Researcher: The target is a bacterial exopolyphosphatase, possibly a single domain of it: MSSQKFRLVTRSDFDGLVCAVLLNELDLIDDIKFVHPKDMQDGKVEVSNRDITTNLPYVPGVHLAFDHHESETIRNTGERSNHIILPHADSAARVVYDHYGGASRFPARFHDMMEAVDKGDSARFSHDEIMNPSGWVLLNYLMDSRTGLGRFREFRVSNYQLMMDLIQYCRNHGIDEILQLPDVVERVELYFEHAGKPRAAFALFHSAWQPSGAGLAQ

The starting design is a 66-residue minibinder: SEEEKQKEIAELGEELKALQDENMSLKSQIKKTSDKKKKKKLKKELDKVWDEMRKTFKERMAAIDQ

The predicted pose of the binder on its target:
């Protein structure tokens, strides 16, 4: 009989990418829909028992929902075996990882990716990582909505198509090779072009990032 | 052989870097050009370079995976 595969419904950020890589490694998903949490909360997103959600408000009827926010445990007081919440996890990707067996199920090559998503989602990047991002930290920033890259519509492939490509490559390749993907290079170039503009970098990261004033400016 | 594999990976890497340099050069020329005809020709060449970058990247990844 055929294996049933699901659609991942998630946020369009690095945590969403890592969740997709993990679920794809398990052969559980064949599609992704990116949604804003407010649209989920407002009931504007149609979901079904063919959907797995991560890092979004719980909606009844989904196959599984993964979250790490304590507020979801308070909000959802009924019996919900399909709502997996680990409030001490640093990211929704960590919840997925641990739920399916952690290091006993997932390859060791995912270790650096998992460290990066935990650090990013819990705002634990060092000052140097913020000022001089590289590797997985850089990929994280390319997907962070606060960088403003989503305003640019001149990319040769959509953010959706890039995410689909990245799910494939992140599963089997190291970050140094992934950063050479032309569609990633295009975004890296734009990111650093804007990082050289102190006003844009300052406005995007001010509340979560407190540089000495010498960071991205020149 | 492993030696031939590593040589192919390195050659494809050098090719990809050369294509990235050409891509950057074409983008700069497009920014400096006001003539619509010349700009359109440069954009077509940029599209060709882009397709070659994607192909070369995929070939390199396949060689690494071999």
């Amino acid at each position: 009989m055929s294996s049933q595969k699901f659609r991942l419904v998630t946020r369009s950020d690095f945590d969403g990418l890592v969740c997709a890589v993990l679920l794809n490694e398990l052969d559980l998903i064949d599609d992704i829909k990116f949604v804003h949490p407010k649209d989920m909360q407002d009931g504007k997103v149609e979901v079904s028992n063919r959907d797995i959600t991560t890092n979004l408000p719980y909606v009844p009827g989904v196959h599984l929902a993964f979250d790490h926010h304590e507020s979801e445990t308070i909000r959802n007081t009924g019996e919900r075996s399909n709502h997996i919440i680990l409030p001490h996890a640093d990211s929704a990707a960590r919840v997925v990882y641990d739920h399916y067996g952690g290091a006993s199920r997932f390859p060791a090559r995912f270790h650096d990716m998992m460290e990066a998503v935990d650090k990013g989602d819990s705002a634990r990047f060092s000052h140097d990582e913020i000022m001089n991002p590289s590797g997985w930290v850089l990929l994280n920033y390319l997907m962070d909505s606060r960088t403003g890259l989503g305003r640019f519509r001149e990319f040769r492939v959509s953010n959706y198509q890039l995410m689909m490509d990245l799910i494939q490559y992140c599963r089997n390749h190291g970050i140094d090779e992934i950063l050479q993907l032309p569609d990633v290079v295009e975004r890296v170039e734009l990111y650093f072009e804007h990082a050289g503009k102190p006003r844009a970098a300052f406005a995007l990261f001010h509340s979560a990032w407190q540089p000495s004033g010498a960071g991205l400016a020149q | 052989s492993e030696e031939e594999k590593q040589k192919e990976i390195a050659e494809l890497g050098e090719e990809l870097k050369a294509l990235q340099d050409e891509n950057m050069s074409l983008k700069s020329q497009i920014k400096k050009t006001s003539d619509k005809k010349k700009k359109k020709k440069l954009k077509k060449e940029l599209d060709k370079v882009w397709d070659e970058m994607r192909k070369t990247f995929k070939e390199r990844m396949a060689a690494i995976d071999q």

What does the site look like?

Modeller: It is mostly helical. The target's Tyr169, Leu181, Pro182 and Val185 offer packing surface, alongside the acidic Asp183, Glu186, Glu189 and Glu193 and the loop residues Arg156 and His173. The starting binder meets it mainly through its second helix, with some contact from the first. Every structure and change in binding described here is a prediction, not a measurement.

Researcher: What happens on changing the binder's tryptophan 50 to phenylalanine?

Modeller: The predicted effect is positive, and this becomes the working design. From the second helix, both rings rest against the target's Arg156, Pro182, Asp183 and Glu186. Elsewhere, binder Asp21 gains a hydrogen bond to target His206, and binder Lys31 a salt bridge to target Glu193. The smaller, wholly nonpolar ring may fit more easily and let the first helix settle against the target.

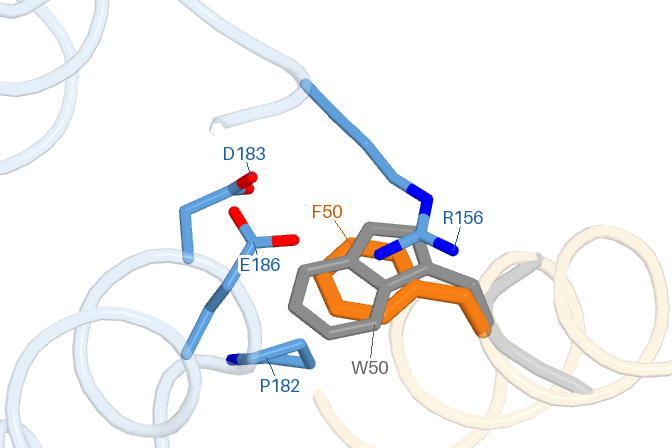
Tryptophan 50 to phenylalanine, with the old binder laid onto the new pose, the old side chain gray, the new one orange, and target Arg156, Pro182, Asp183 and Glu186 blue. These views use one predicted model apiece and draw its polar contacts as dashes; a bond that most other predictions lack is treated as absent in the text.

Researcher: How about leucine 46 to proline together with phenylalanine 57 to proline?

Modeller: That variant is far less likely to bind, by the model, and neither mutation is kept. Binder Leu46 only grazes target Arg156, whereas binder Phe57 covers target Tyr169, Gln180, Leu181 and Pro182. With the prolines, no reliable placement emerges. Proline lacks the backbone hydrogen that a helix uses for hydrogen bonding, so the second helix probably suffers, besides losing an aromatic contact. The two mutations' effects cannot be separated.

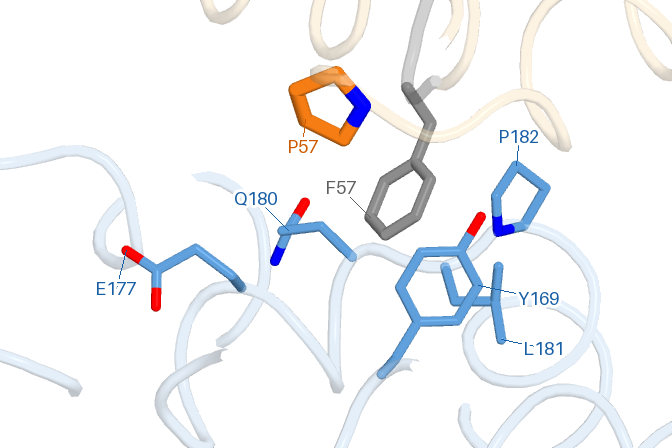
Phenylalanine 57 to proline, with the variant laid onto the earlier pose beside target Tyr169, Glu177, Gln180, Leu181 and Pro182.

Researcher: And serine 25 to aspartate?

Modeller: It is about level by the score, so serine stays. Neither residue makes a lasting contact with the target from this spot on the first helix, which is probably why the added charge matters little.

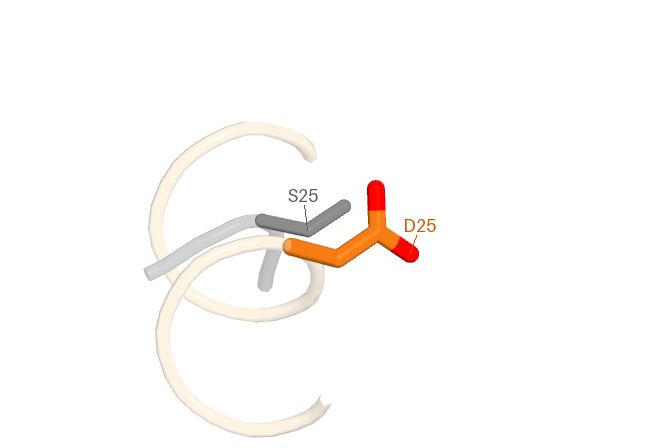
Serine 25 to aspartate, with no target residue close enough to be drawn.

Researcher: What comes of asparagine 23 to phenylalanine with methionine 24 to phenylalanine?

Modeller: The pair is superior by the score, and both join the working design. On the first helix, Asn23 only brushes target Glu189, while Phe23 lies against target Glu186. Position 24 trades methionine's contact with target Phe202 for packing on target Val185 and Glu189. The rings plausibly cover more of the target helix, since even glutamate has a carbon stem to pack against. Neither mutation can take the credit alone.

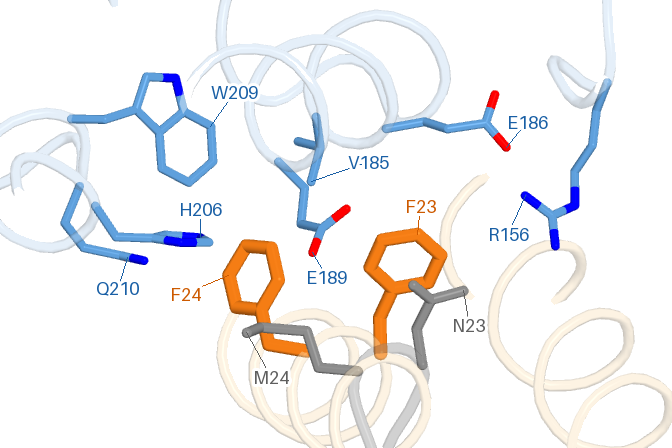
Asparagine 23 to phenylalanine and methionine 24 to phenylalanine, with target residues including Val185, Glu186 and Glu189.

Researcher: In that background, what does phenylalanine 50 to tryptophan do?

Modeller: Its predicted effect is strongly negative, so Phe50 remains. Tryptophan still reaches the target's Arg156, Pro182, Asp183 and Glu186, but the binder shifts, and its Phe23 loses contact with Glu186. Positions 23 and 50 both meet that glutamate, so a bulkier ring at one may unseat the other.

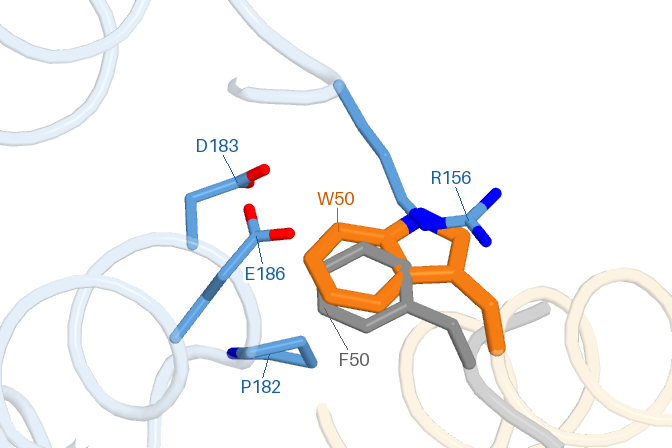
Phenylalanine 50 to tryptophan, with target Arg156, Pro182, Asp183 and Glu186.

Researcher: What about aspartate 47 to tyrosine?

Modeller: By the model, this variant is less likely to bind, and aspartate is retained. Asp47, on the second helix, forms a salt bridge with target Arg156, whereas tyrosine only leans on that arginine. Binder Asp51 picks up a salt bridge to it instead, but apparently this does not make up for the original pairing.

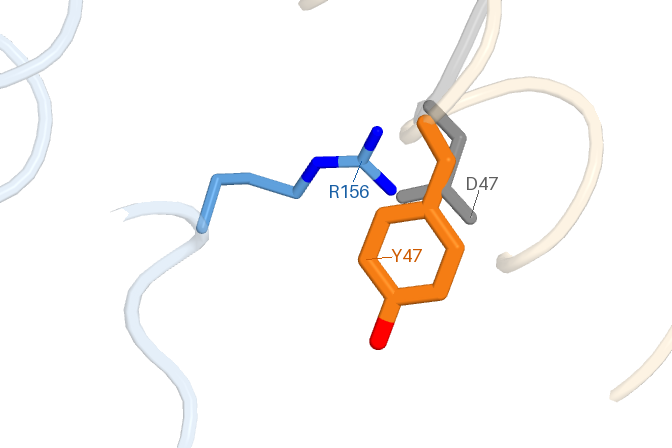
Aspartate 47 to tyrosine, with target Arg156.

Researcher: How does arginine 60 to isoleucine fare?

Modeller: It is far inferior by the score, and Arg60 stays. In the working design this second-helix arginine makes only glancing contact with target Glu177, yet with isoleucine the binder cannot be placed confidently. So light a contact does not explain the loss, though a positive charge may help near such an acidic surface.

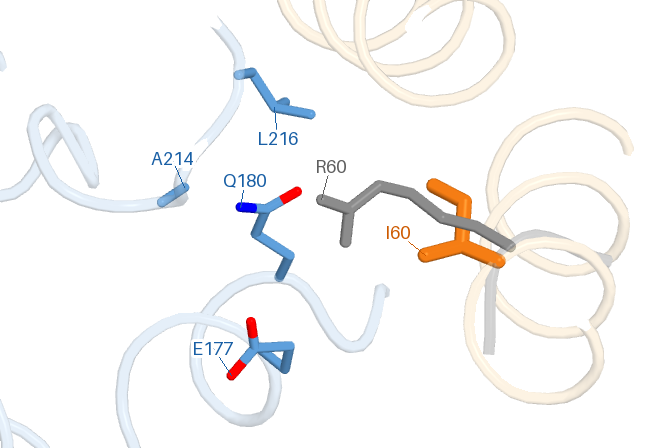
Arginine 60 to isoleucine, with the variant laid onto the earlier pose beside target Glu177, Gln180, Ala214 and Leu216.

Researcher: And phenylalanine 50 to tyrosine?

Modeller: The model makes it much less likely to bind, so the working design keeps phenylalanine. Tyrosine preserves the packing on target Arg156, Pro182, Asp183 and Glu186 and adds hydrogen bonds to the side chain and backbone of Asp183, but the binder moves. Tyrosine and tryptophan are both larger than phenylalanine and both carry a polar group, which suggests that this spot suits a compact, nonpolar ring. New hydrogen bonds need not help if the rest of the interface must move to accommodate them.

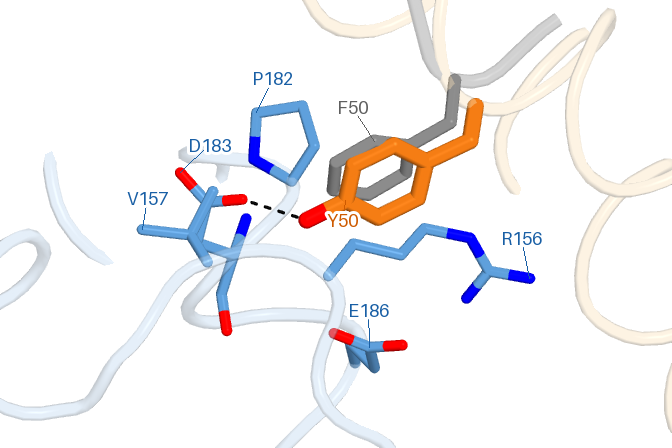
Phenylalanine 50 to tyrosine, with target Arg156, Val157, Pro182, Asp183 and Glu186.

Researcher: What follows from aspartate 65 to valine?

Modeller: A large negative effect is predicted, and the mutation is dropped. Asp65, at the end of the second helix, hydrogen-bonds to target His173. Valine's side chain cannot do that, and the variant's position on the target becomes uncertain. The bond may secure this end of the binder, although valine's weak preference for helices could also contribute.

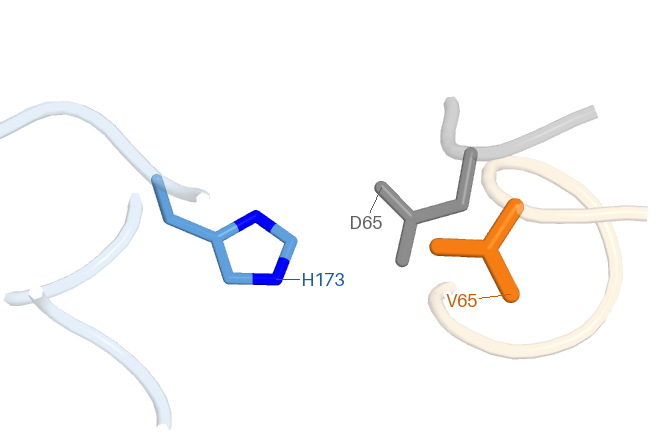
Aspartate 65 to valine, with target His173.

Researcher: What about leucine 16 to phenylalanine?

Modeller: The predicted effect is roughly neutral, so leucine stays. Leu16, on the first helix, touches target Gln180, and phenylalanine also reaches target Pro182 and Trp209. Binder Phe57 and Ile64 gain packing on target Glu177 and His173 respectively, and binder Lys58 gains a salt bridge to target Asp165. However, binder Phe23 comes away from target Glu186, and binder Phe24 from target Val185 and Glu189. The gains and losses seem to cancel.

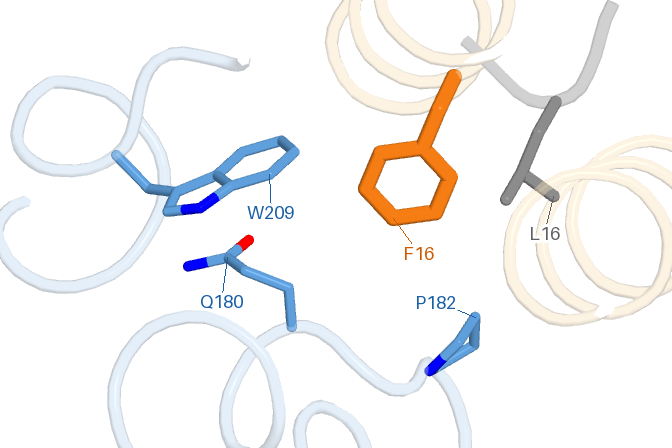
Leucine 16 to phenylalanine, with target Gln180, Pro182 and Trp209.

Researcher: How does lysine 27 to isoleucine compare?

Modeller: By the score it is inferior, and lysine is kept. From the first helix, Lys27 both lies along target Glu189 and forms a salt bridge with it. Isoleucine keeps only the packing, which suggests that the charge is what is missed.

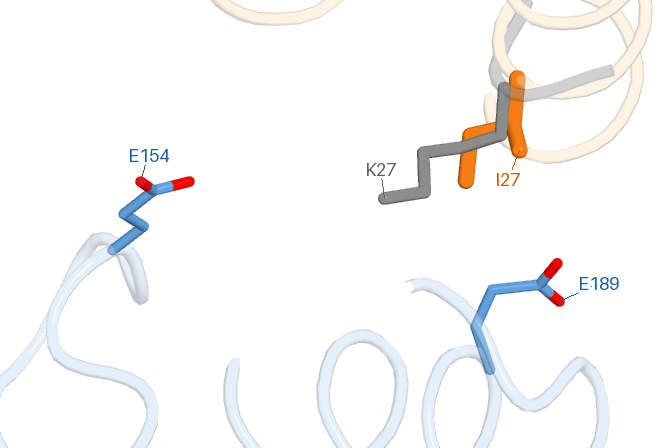
Lysine 27 to isoleucine, with target Glu154 and Glu189.

Researcher: And lysine 31 to arginine?

Modeller: This variant is more likely to bind, by the model, and becomes the working design. Lys31, a helical turn beyond Lys27, packs against target Glu193 and pairs with its charge. Arginine does both and adds a salt bridge to target Glu189, while binder Gln20 gains contact with target Val185. Arginine's longer reach and broad charged tip probably let it span the neighbouring glutamates.

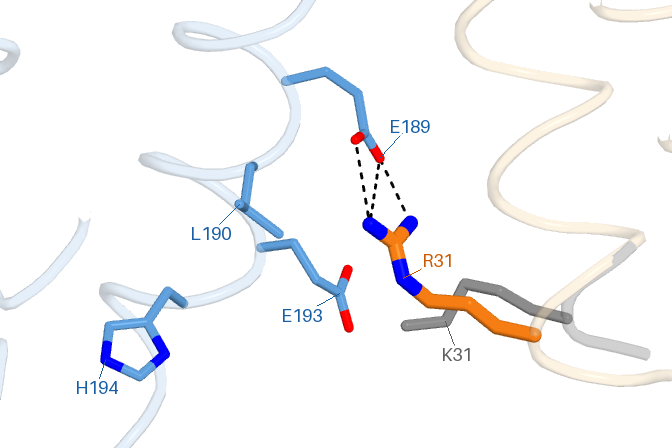
Lysine 31 to arginine, with target Glu189, Leu190, Glu193 and His194.

Researcher: What happens with lysine 7 to alanine plus glutamine 20 to isoleucine?

Modeller: The score is essentially unchanged, and neither is carried forward. Both lie on the first helix, where position 7 has no steady target contact either way. Gln20 touches target Val185, and isoleucine adds target Gln180 and Phe205. Binder Asp21 and Phe23 gain packing on target His206 and Val185 respectively, while binder Phe24 exchanges Val185 for target Ala201. The extra nonpolar contact brings no clear predicted benefit.

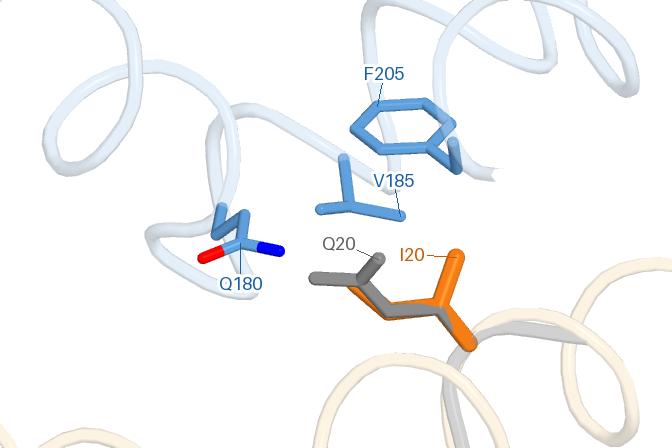
Glutamine 20 to isoleucine, with the old binder laid onto the new pose beside target Gln180, Val185 and Phe205.

Researcher: How about aspartate 21 to leucine?

Modeller: It is about as likely to bind, by the model, so aspartate remains. In the working design, Asp21 on the first helix has no persistent target contact, whereas leucine reaches target Phe202. Binder Phe24 gains target Ala201 and Phe202, and binder Gln20 moves from target Val185 to Phe205. Leucine suits that nonpolar patch chemically, but covering it seems to add little.

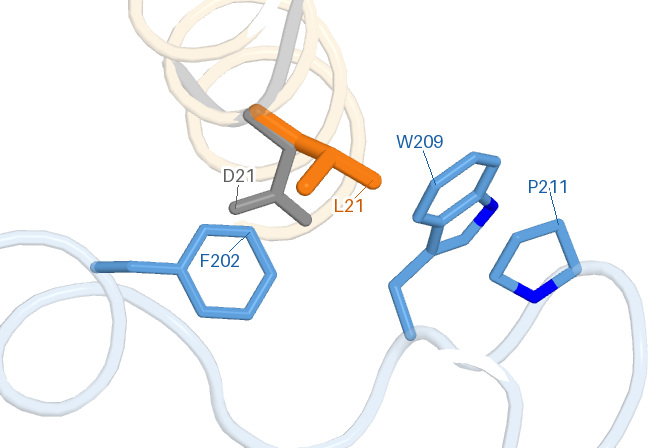
Aspartate 21 to leucine, with the old binder laid onto the new pose beside target Phe202, Trp209 and Pro211.

Researcher: And lysine 7 to alanine on its own?

Modeller: Its predicted effect is negligible, and lysine stays. Neither residue holds a contact with the target. Elsewhere, binder Lys17 and Asp21 gain contacts with target His206, binder Phe24 gains target Phe202, and binder Leu16 loses target Gln180, with no evident net consequence. This suggests that alanine is not hiding a gain or loss from Ile20 in the paired variant.

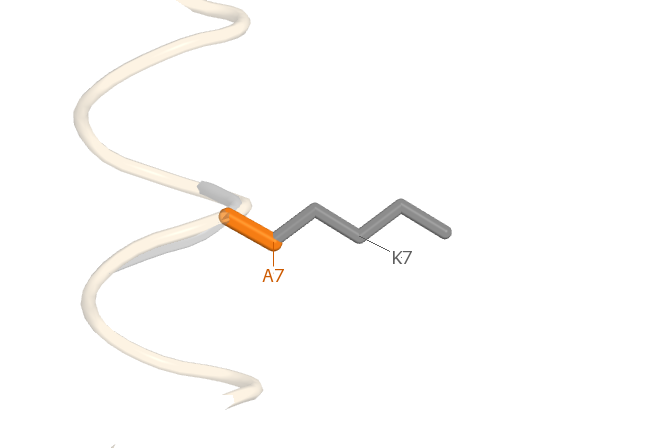
Lysine 7 to alanine, with the old binder laid onto the new pose and no target residue close enough to be drawn.

Researcher: Which design is best overall?

Modeller: The one carrying tryptophan 50 to phenylalanine, asparagine 23 to phenylalanine, methionine 24 to phenylalanine and lysine 31 to arginine. It is far superior to the start by the score, and its interface is predicted with confidence. Its sequence is: SEEEKQKEIAELGEELKALQDEFFSLKSQIRKTSDKKKKKKLKKELDKVFDEMRKTFKERMAAIDQ

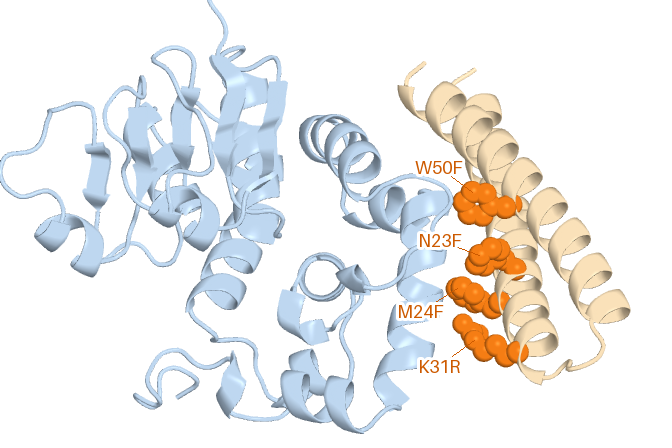
The whole final complex, with the target pale blue, the binder pale orange, and the side chains that differ from the start as orange spheres.

Researcher: So what does this target want from a binder?

Modeller: The predictions favor a nonpolar centre with matched polar residues around it. At binder position 50 they prefer phenylalanine, set among target Arg156, Pro182, Asp183 and Glu186. Binder Met53, Phe57 and Met61 continue the packing from target Pro182 toward Tyr169. On the first helix, Phe23 and Phe24 are favored as a pair over target Val185, Glu186 and Glu189.

Around that centre, they favor positive side chains facing target Glu189 and Glu193, with lysine at binder position 27 and arginine at 31. They also favor aspartate at 47 for target Arg156, aspartate at 65 for target His173, and arginine at 60, which hydrogen-bonds to target Gln180 in the final design. Binder Arg54 pairs with target Asp183, though no variant tests it.

They argue against tryptophan or tyrosine at 50, prolines in the second helix, and exchanging the charged residues at 27, 47, 60 or 65 for hydrophobic or aromatic ones. Extra nonpolar contact from positions 16, 20 or 21 leaves predicted binding about where it is.